# Side-chain changes in a minibinder against a Cocleimonas substrate-binding protein

The target was the substrate-binding protein of a polar amino acid transport system from Cocleimonas, or possibly one domain of it. Its site combined an aromatic loop with a proline flanked by arginines.

Target sequence: MKLLLLSFLVIFAMTDAYAKERQLTIVGNFYPPHSYIENDEFKGIDVDTIRTVFKKLGIKPLFKLRPWARALAEVKSGESDAIFPLFKTKERNVFLEYPTEPLSYEKNILVVSGDSKRTAKTIEDIKGWGIGVAAENSYGETFDEYQDIERLEATNNERLVLQLNAKNRIDAIIINELVFDTIVSNYIKTGKIKRANFRKLEYVPNNAPLFIGFSKTSGINHELLAKKFSDAMKQLKEEGVLKNIIVH

Starting binder, 66 residues: NAEYKRRDDALQAEFEVELQQVMDAGEARFAAGVGDWLFQYYSDMQALYERYNRKFEALQEEFKRQ

Predicted structure:
């Protein structure tokens, strides 16, 4: 009688351990349209991608919002299992395991007025330009370190789009492509801009992959998870599933 | 470091109070039919997130090893 009860308790404990290992805590950034909170739910193209991939893997993602410095500390200490979205860096490789496949891309474009004759194929082609930038934004090392332009700072990306539309001594703006498209679409819908009179330049200053990173210290099998995530991403891209998520 | 953890958790609790305030304000604007509520909500959220990121960075720098 006592031996049967002990065996039953061990089975329950092992079952709980399996259920717990099928759940991952994931700290996200506030960076719409990639990742954000709305109606107490995590949303965004990167969130939807992670949910789709983890559903295929039988893993339940438990999303948390943390200020970035805390989010990094949590995965470094192993308090959280994963973090997204982020660029790979040497410093982060010490405590994060990355899939081979990115979630998405940080694509920073140059946009001019539709009336502008300016063109650019390389960074050198913008020498002497007045470029609108958003406060506290980074646009990649090549652009951020380029000294032969005048940086004209605006409070945010919404202001940049309005300033470009007004041709207010700005030759071009640098902005995330998805953010730009979202702002313009909404401004046309709400009447802040009558029509889209903008042109995206051929030169793309930054088109860098954004990843999920798995903690090396939280006790998860980070190498296996990164591999499974990579393989699932490749399969879902091949099937066209991830393309449908991004269209929203 | 127990003091770091205590201050880190306290700062996180402070962030969560202000996060709820921003979310409640956004919901109130939505309920009132304010046409720009979503962009205002995102602007307020971005400002909150960046402000607290700087506070956590400052805390981490204060406890950075010698």
């Amino acid at each position: 009688m006592k031996l049967l009860l002990l065996s039953f308790l061990v089975i329950f404990a092992m079952t709980d351990a399996y259920a717990k290992e099928r759940q991952l805590t994931i700290v996200g950034n506030f960076y719409p349209p990639h990742s954000y909170i709305e109606n107490d739910e995590f949303k965004g193209i990167d969130v939807d991608t992670i949910r789709t991939v983890f559903k295929k893997l039988g893993i339940k993602p438990l999303f948390k919002l943390r200020p970035w410095a805390r989010a990094l500390a949590e995965v470094k200490s192993g308090e959280s299992d994963a973090i997204f979205p982020l660029f790979k860096t040497k410093e982060r490789n010490v405590f994060l395991e990355y899939p081979t496949e990115p979630l998405s891309y940080e694509k920073n474009i140059l946009v001019v007025s539709g009336d502008s004759k300016r063109t650019a194929k390389t960074i050198e082609d913008i020498k002497g330009w007045g470029i609108g930038v958003a406060a506290e934004n980074s646009y990649g090392e090549t652009f951020d370190e380029y000294q032969d332009i005048e940086r004209l700072e605006a409070t945010n990306n919404e202001r940049l789009v309005l300033q470009l539309n007004a041709k207010n001594r700005i030759d071009a703006i640098i902005i995330n492509e998805l953010v730009f498209d979202t702002i313009v679409s909404n401004y046309i819908k709400t009447g802040k801009i009558k029509r889209a009179n903008f042109r995206k330049l051929e030169y793309v200053p930054n088109n860098a992959p954004l990843f999920i990173g798995f903690s090396k210290t939280s006790g998860i099998n980070h190498e296996l998870l990164a591999k499974k995530f990579s393989d699932a991403m490749k399969q879902l891209k091949e099937e066209g599933v991830l393309k449908n998520i991004i269209v929203h | 470091n127990a003091e770091y953890k205590r201050r880190d958790d306290a700062l996180q609790a402070e962030f969560e109070v202000e996060l709820q305030q921003v979310m409640d304000a956004g919901e109130a604007r939505f309920a009132a039919g304010v046409g720009d509520w979503l962009f205002q909500y995102y602007s307020d959220m971005q400002a909150l997130y960046e402000r607290y990121n700087r506070k956590f960075e400052a805390l981490q720098e204060e406890f950075k090893r010698q």

The binder's second helix lay across target F30, P32 and Y36 and along the target stretch from L65 to R70, which the first helix also reached. All structures and effects described here were computed, and none was confirmed by measurement. Each design was made from the best one so far, called the reference, and compared with it. Residues belong to the binder unless marked as the target's.

## Q12→R + F15→D

Predicted binding was greatly reduced by Q12→R + F15→D. In the first helix, Q12 had rested against target R66 and R70, and F15 against target P67. The variant could not be placed reliably. Repulsion between arginines and loss of a nonpolar contact were both plausible causes.

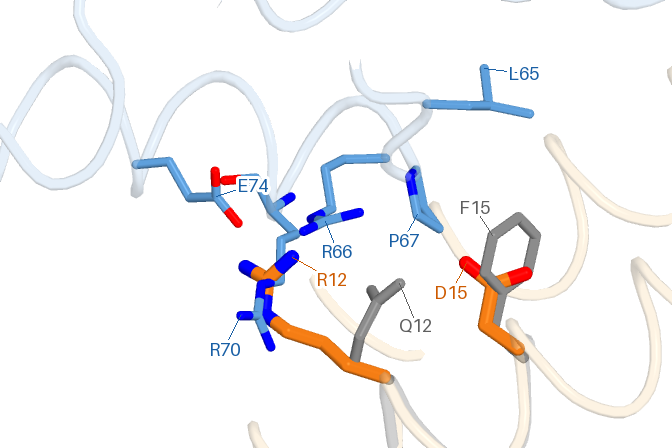
Q12→R + F15→D laid onto the earlier pose, with old side chains gray, new ones orange, and target residues including R66, P67 and R70 blue. Only one of the repeated predictions is pictured each time, with dashes for its possible hydrogen bonds; the text follows the consensus of the predictions, so the two can differ.

## L19→Q

L19→Q gave a better predicted binder, which became the reference. The first-helix leucine had contacted target L65, whereas glutamine only grazed target I37. Elsewhere, Q46 gained contact with target F30, while target R70 lost a backbone hydrogen bond with D8 and a salt bridge with D9. These mixed shifts did not clearly explain the gain.

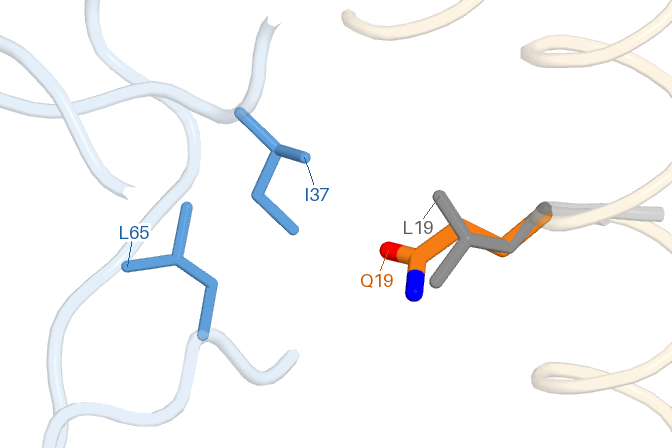
L19→Q beside target I37 and L65.

## F15→I

Computed binding went down sharply with F15→I. Isoleucine still touched target P67, but Y52 no longer did. Aromatic faces pack well against proline, so the phenylalanine ring may have both covered target P67 and supported Y52 in a way that a branched chain could not.

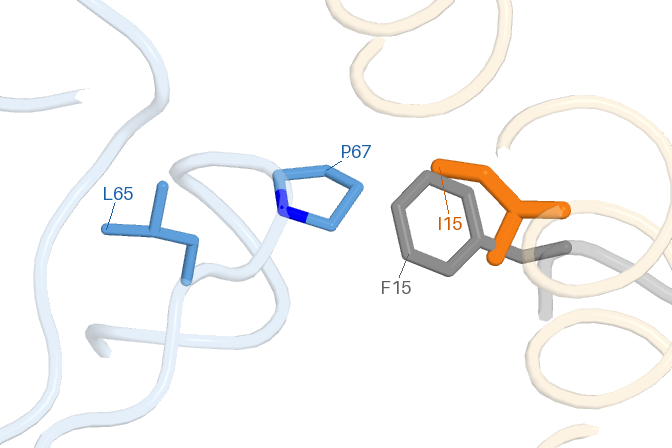
F15→I beside target L65 and P67.

## Y42→E

The predicted effect of Y42→E was negative. From the second helix, tyrosine had spanned target F30, P32 and Y36, but glutamate reached only the proline. A smaller, charged side chain probably made a poor cover for this cluster of rings.

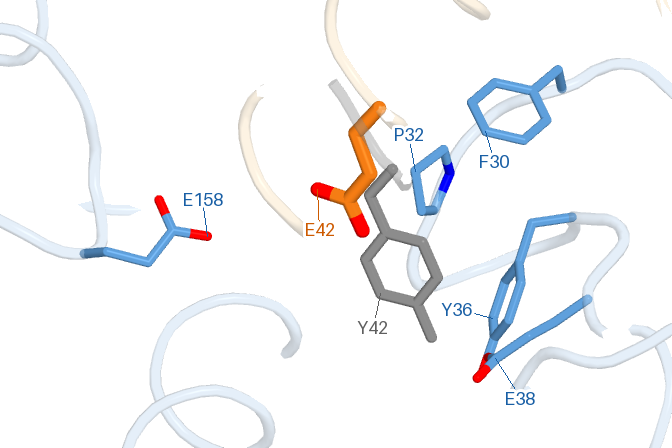
Y42→E with target F30, P32 and Y36.

## Q46→W

Q46→W left predicted binding essentially unchanged and was not kept. Glutamine in the second helix had touched target F30, and tryptophan added target P32. The cost of accommodating a bulky, rigid ring may have offset the wider contact.

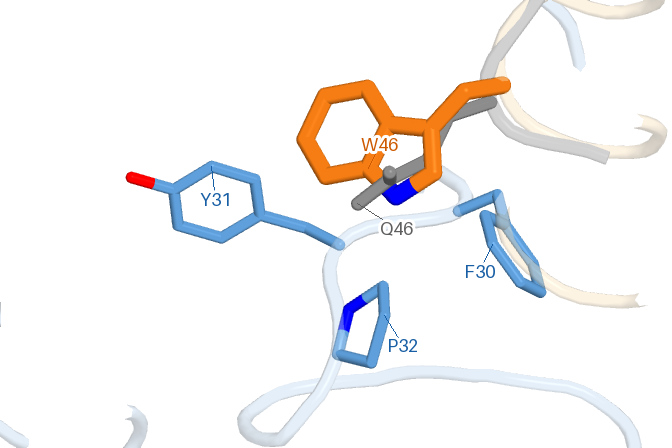
Q46→W against target F30, Y31 and P32.

## Q19→V + F56→E

Computed binding held about level with Q19→V + F56→E, so the reference stayed. Valine contacted target L65, while position 56 exchanged target P67 for target A69 and stayed against target R70. That arginine regained its backbone hydrogen bond with D8 and salt bridge with D9, but also came near the like-charged K5. Gains and losses may have cancelled.

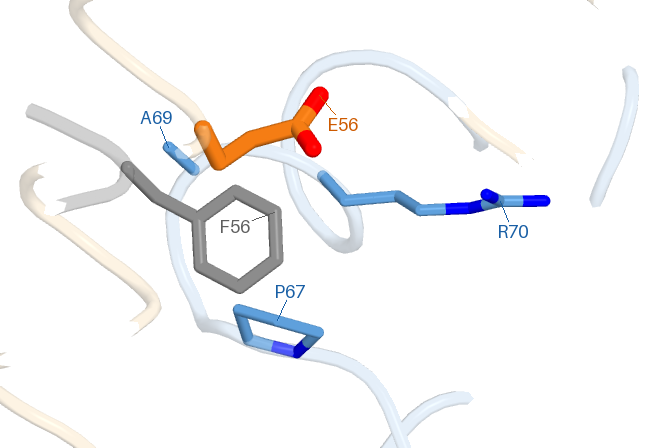
F56→E near target P67, A69 and R70.

## Y49→F + Q60→E

The design with Y49→F + Q60→E was a poorer predicted binder. Phenylalanine preserved the tyrosine's packing against target N29, F30 and L65 to P67. Position 60 lost its hydrogen bond to the backbone of target A69, while D9 gained a salt bridge to target R70. The lost bond offered one explanation, though removal of the tyrosine hydroxyl could also have mattered.

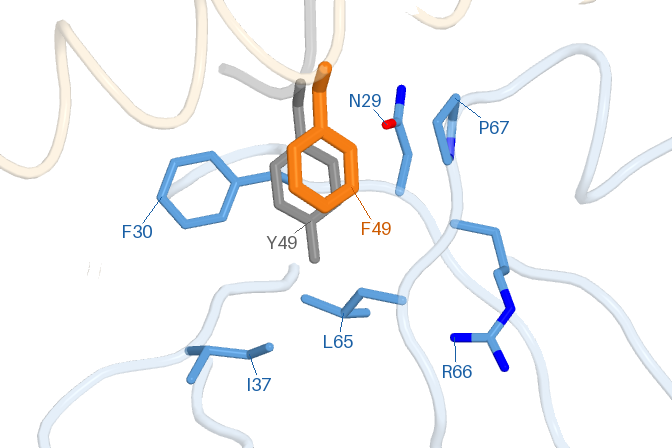
Y49→F among target N29, F30, L65, R66 and P67.

## D8→Q + N53→W

D8→Q + N53→W had a strongly negative predicted effect. D8 had formed a salt bridge with target R70, and N53 had hydrogen-bonded to the backbone of target W68 and A69. No dependable pose emerged. The missing charge, crowding of the target backbone by tryptophan, or both could have been responsible.

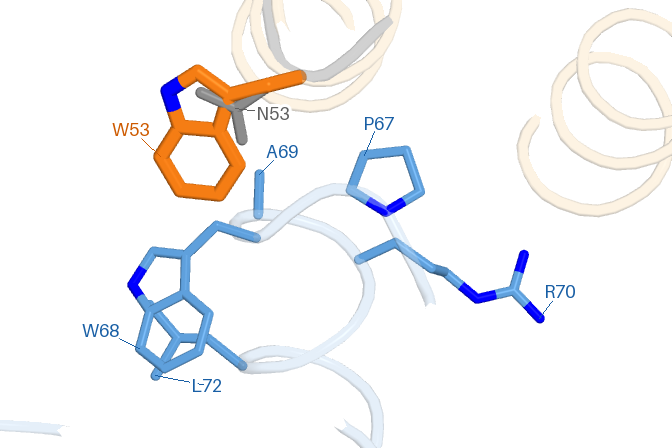
N53→W laid onto the earlier pose, near target W68, A69 and R70.

## F39→L

With F39→L, predicted binding was much the same, and phenylalanine was retained. Both side chains lay against target E158, suggesting that this second-helix contact did not require a ring.

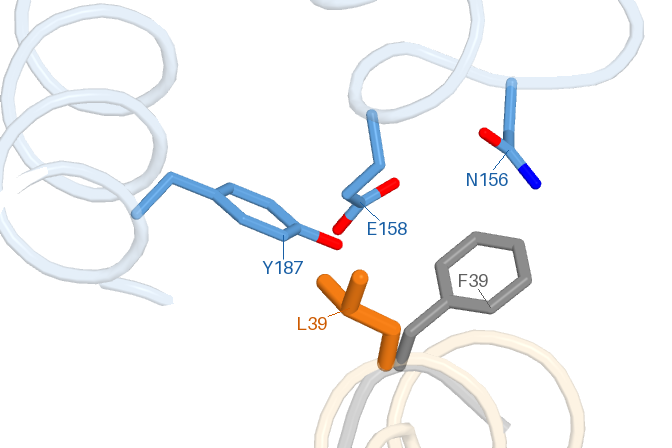
F39→L with target N156, E158 and Y187.

## E16→K

E16→K made a far poorer predicted binder. The first-helix glutamate had only brushed target R66, and lysine found no steady partner. The pose shifted, and N53 lost its hydrogen bond to the backbone of target W68. Reversing a charge near the target's arginines may have disturbed docking, since charges interact without touching.

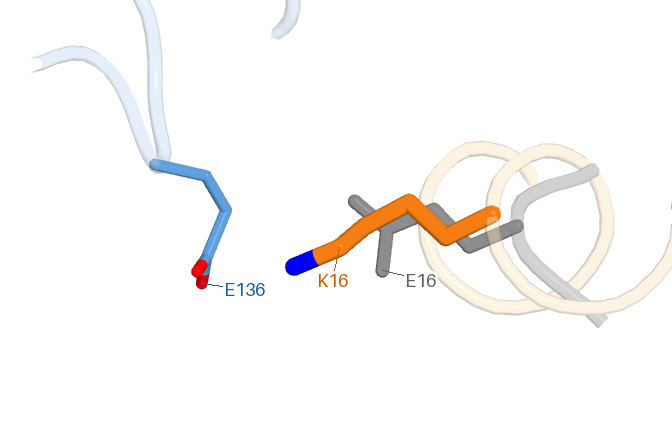
E16→K and target E136, with the old binder laid onto the new pose.

## Y49→T

Computed binding went down steeply with Y49→T. Tyrosine had bridged target N29 and F30 to target L65, R66 and P67, whereas threonine kept only the proline. New contacts from D9 to target R70 and from F15 to target L65 did not compensate. The short side chain probably left the middle of the interface underfilled.

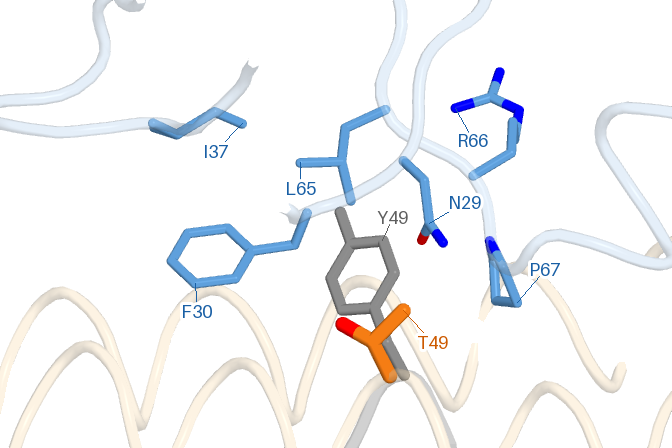
Y49→T among target N29, F30, L65, R66 and P67.

## D36→A

The predicted effect of D36→A was roughly neutral, and it was not carried forward. Neither residue made steady contact with the target from the loop between the helices, consistent with the outcome.

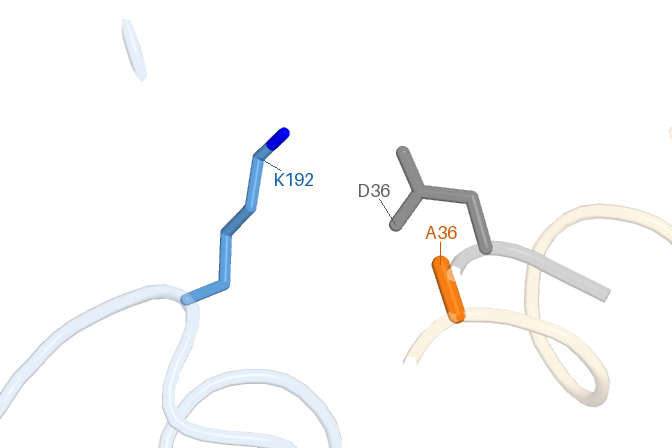
D36→A with target K192.

## Y49→I + Y52→I

Y49→I + Y52→I reduced predicted binding severely. Both tyrosines had pressed against target P67, with Y49 also reaching the loop around target F30. The variant's placement was uncertain. Isoleucines presumably lacked the reach and flat faces of the rings, but the two changes could not be judged separately.

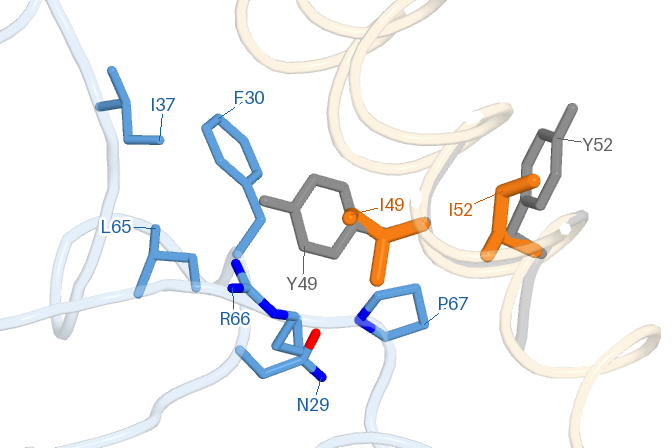
Y49→I + Y52→I laid onto the earlier pose, with target F30, L65 and P67.

## Q46→M

Computed binding went up with Q46→M, making this design the reference. Methionine kept the glutamine's contact with target F30 and added target P32. Tryptophan had reached the same residues without benefit, so the gain may have come from how closely a flexible, nonpolar chain fitted them.

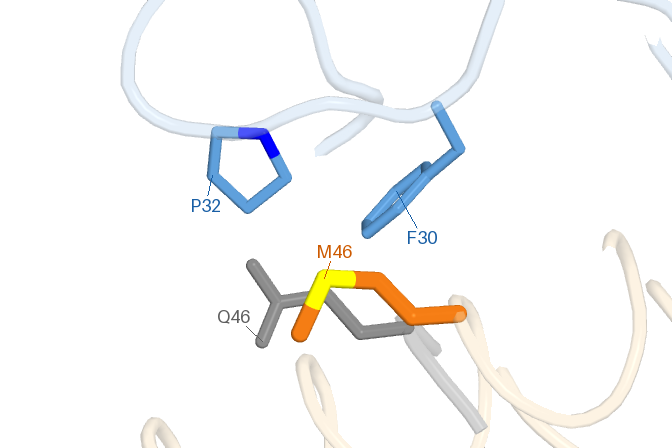
Q46→M against target F30 and P32.

## F15→K + Q19→V

Together, F15→K + Q19→V produced a much poorer predicted binder. F15 had covered target P67 and Q19 had skimmed target I37, but the variant had no trustworthy pose. Valine had been tolerated alongside F56→E, so the likelier cause was lysine, which replaced a ring with a positive charge near the target's arginines.

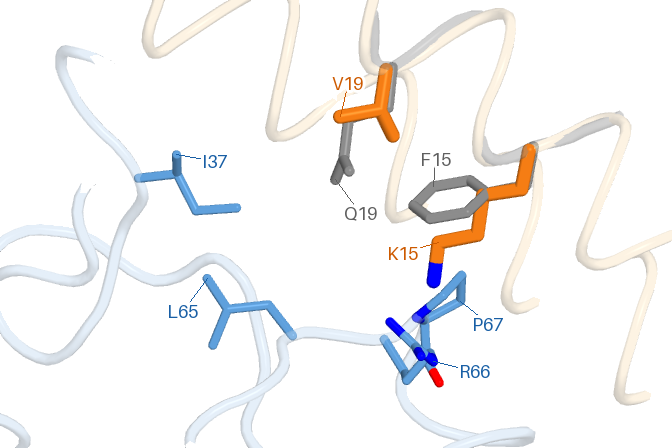
F15→K + Q19→V laid onto the earlier pose, with target I37, L65, R66 and P67.

## F30→K + S43→R

Predicted binding was improved by F30→K + S43→R, and both changes were kept. Neither binder position had made steady contact before. R43 lay against target N156 and formed a salt bridge with target E158, while K30 only just reached target N39. D36 gained packing and a hydrogen bond with target Y187, and F39 met target T182, although N53 lost its bond to target W68. The new charge pair was a plausible source of the gain, but neither change was tried alone.

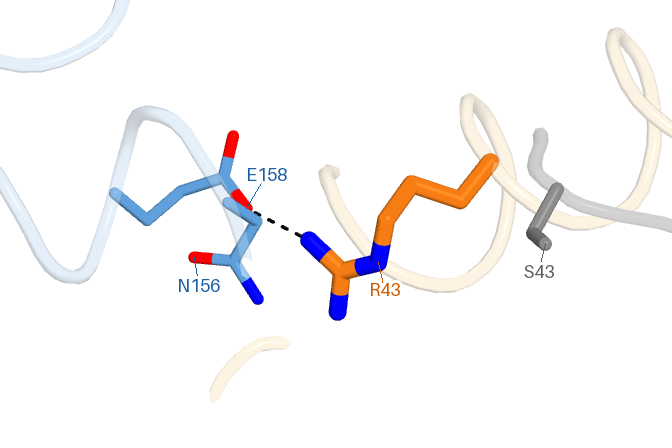
S43→R with target N156 and E158.

## L19→Q + F30→K + S43→R + Q46→M

The best design overall carried these four changes and was a far better predicted binder than the start.

Final sequence: NAEYKRRDDALQAEFEVEQQQVMDAGEARKAAGVGDWLFQYYRDMMALYERYNRKFEALQEEFKRQ

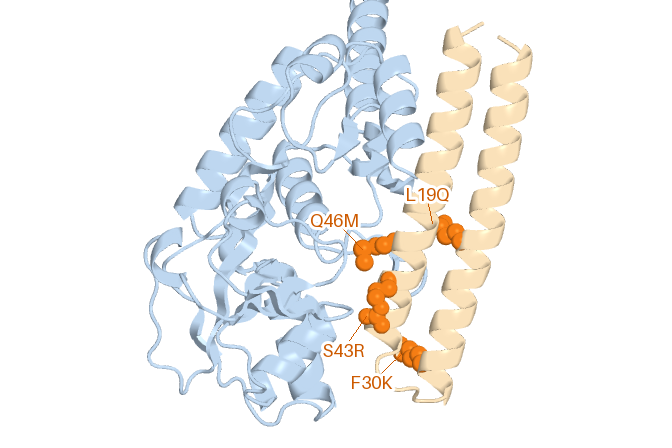
The final complex, with the target pale blue, the binder pale orange and side chains that differ from the start as orange spheres.

## What the target wanted

The predictions favored an aromatic core, with F15 and Y52 around target P67, Y42 over target F30, P32 and Y36, and Y49 linking the two patches. Around it, the best design placed D8 and Q12 against target R70 and the amides of N53 and Q60 against the backbone of target A69. Those four positions and Y52 were changed only in pairs, leaving their individual importance uncertain.

The predictions also favored flexible, nonpolar methionine at 46, glutamine over leucine at 19, and an arginine at 43 facing target E158, introduced together with K30. Positions 36 and 39 each tolerated a substitution, though only before their contacts expanded. Predicted binding was best served by avoiding non-aromatic replacements at 15, 42 and 49, and new positive charges on the first helix near target R66 and R70.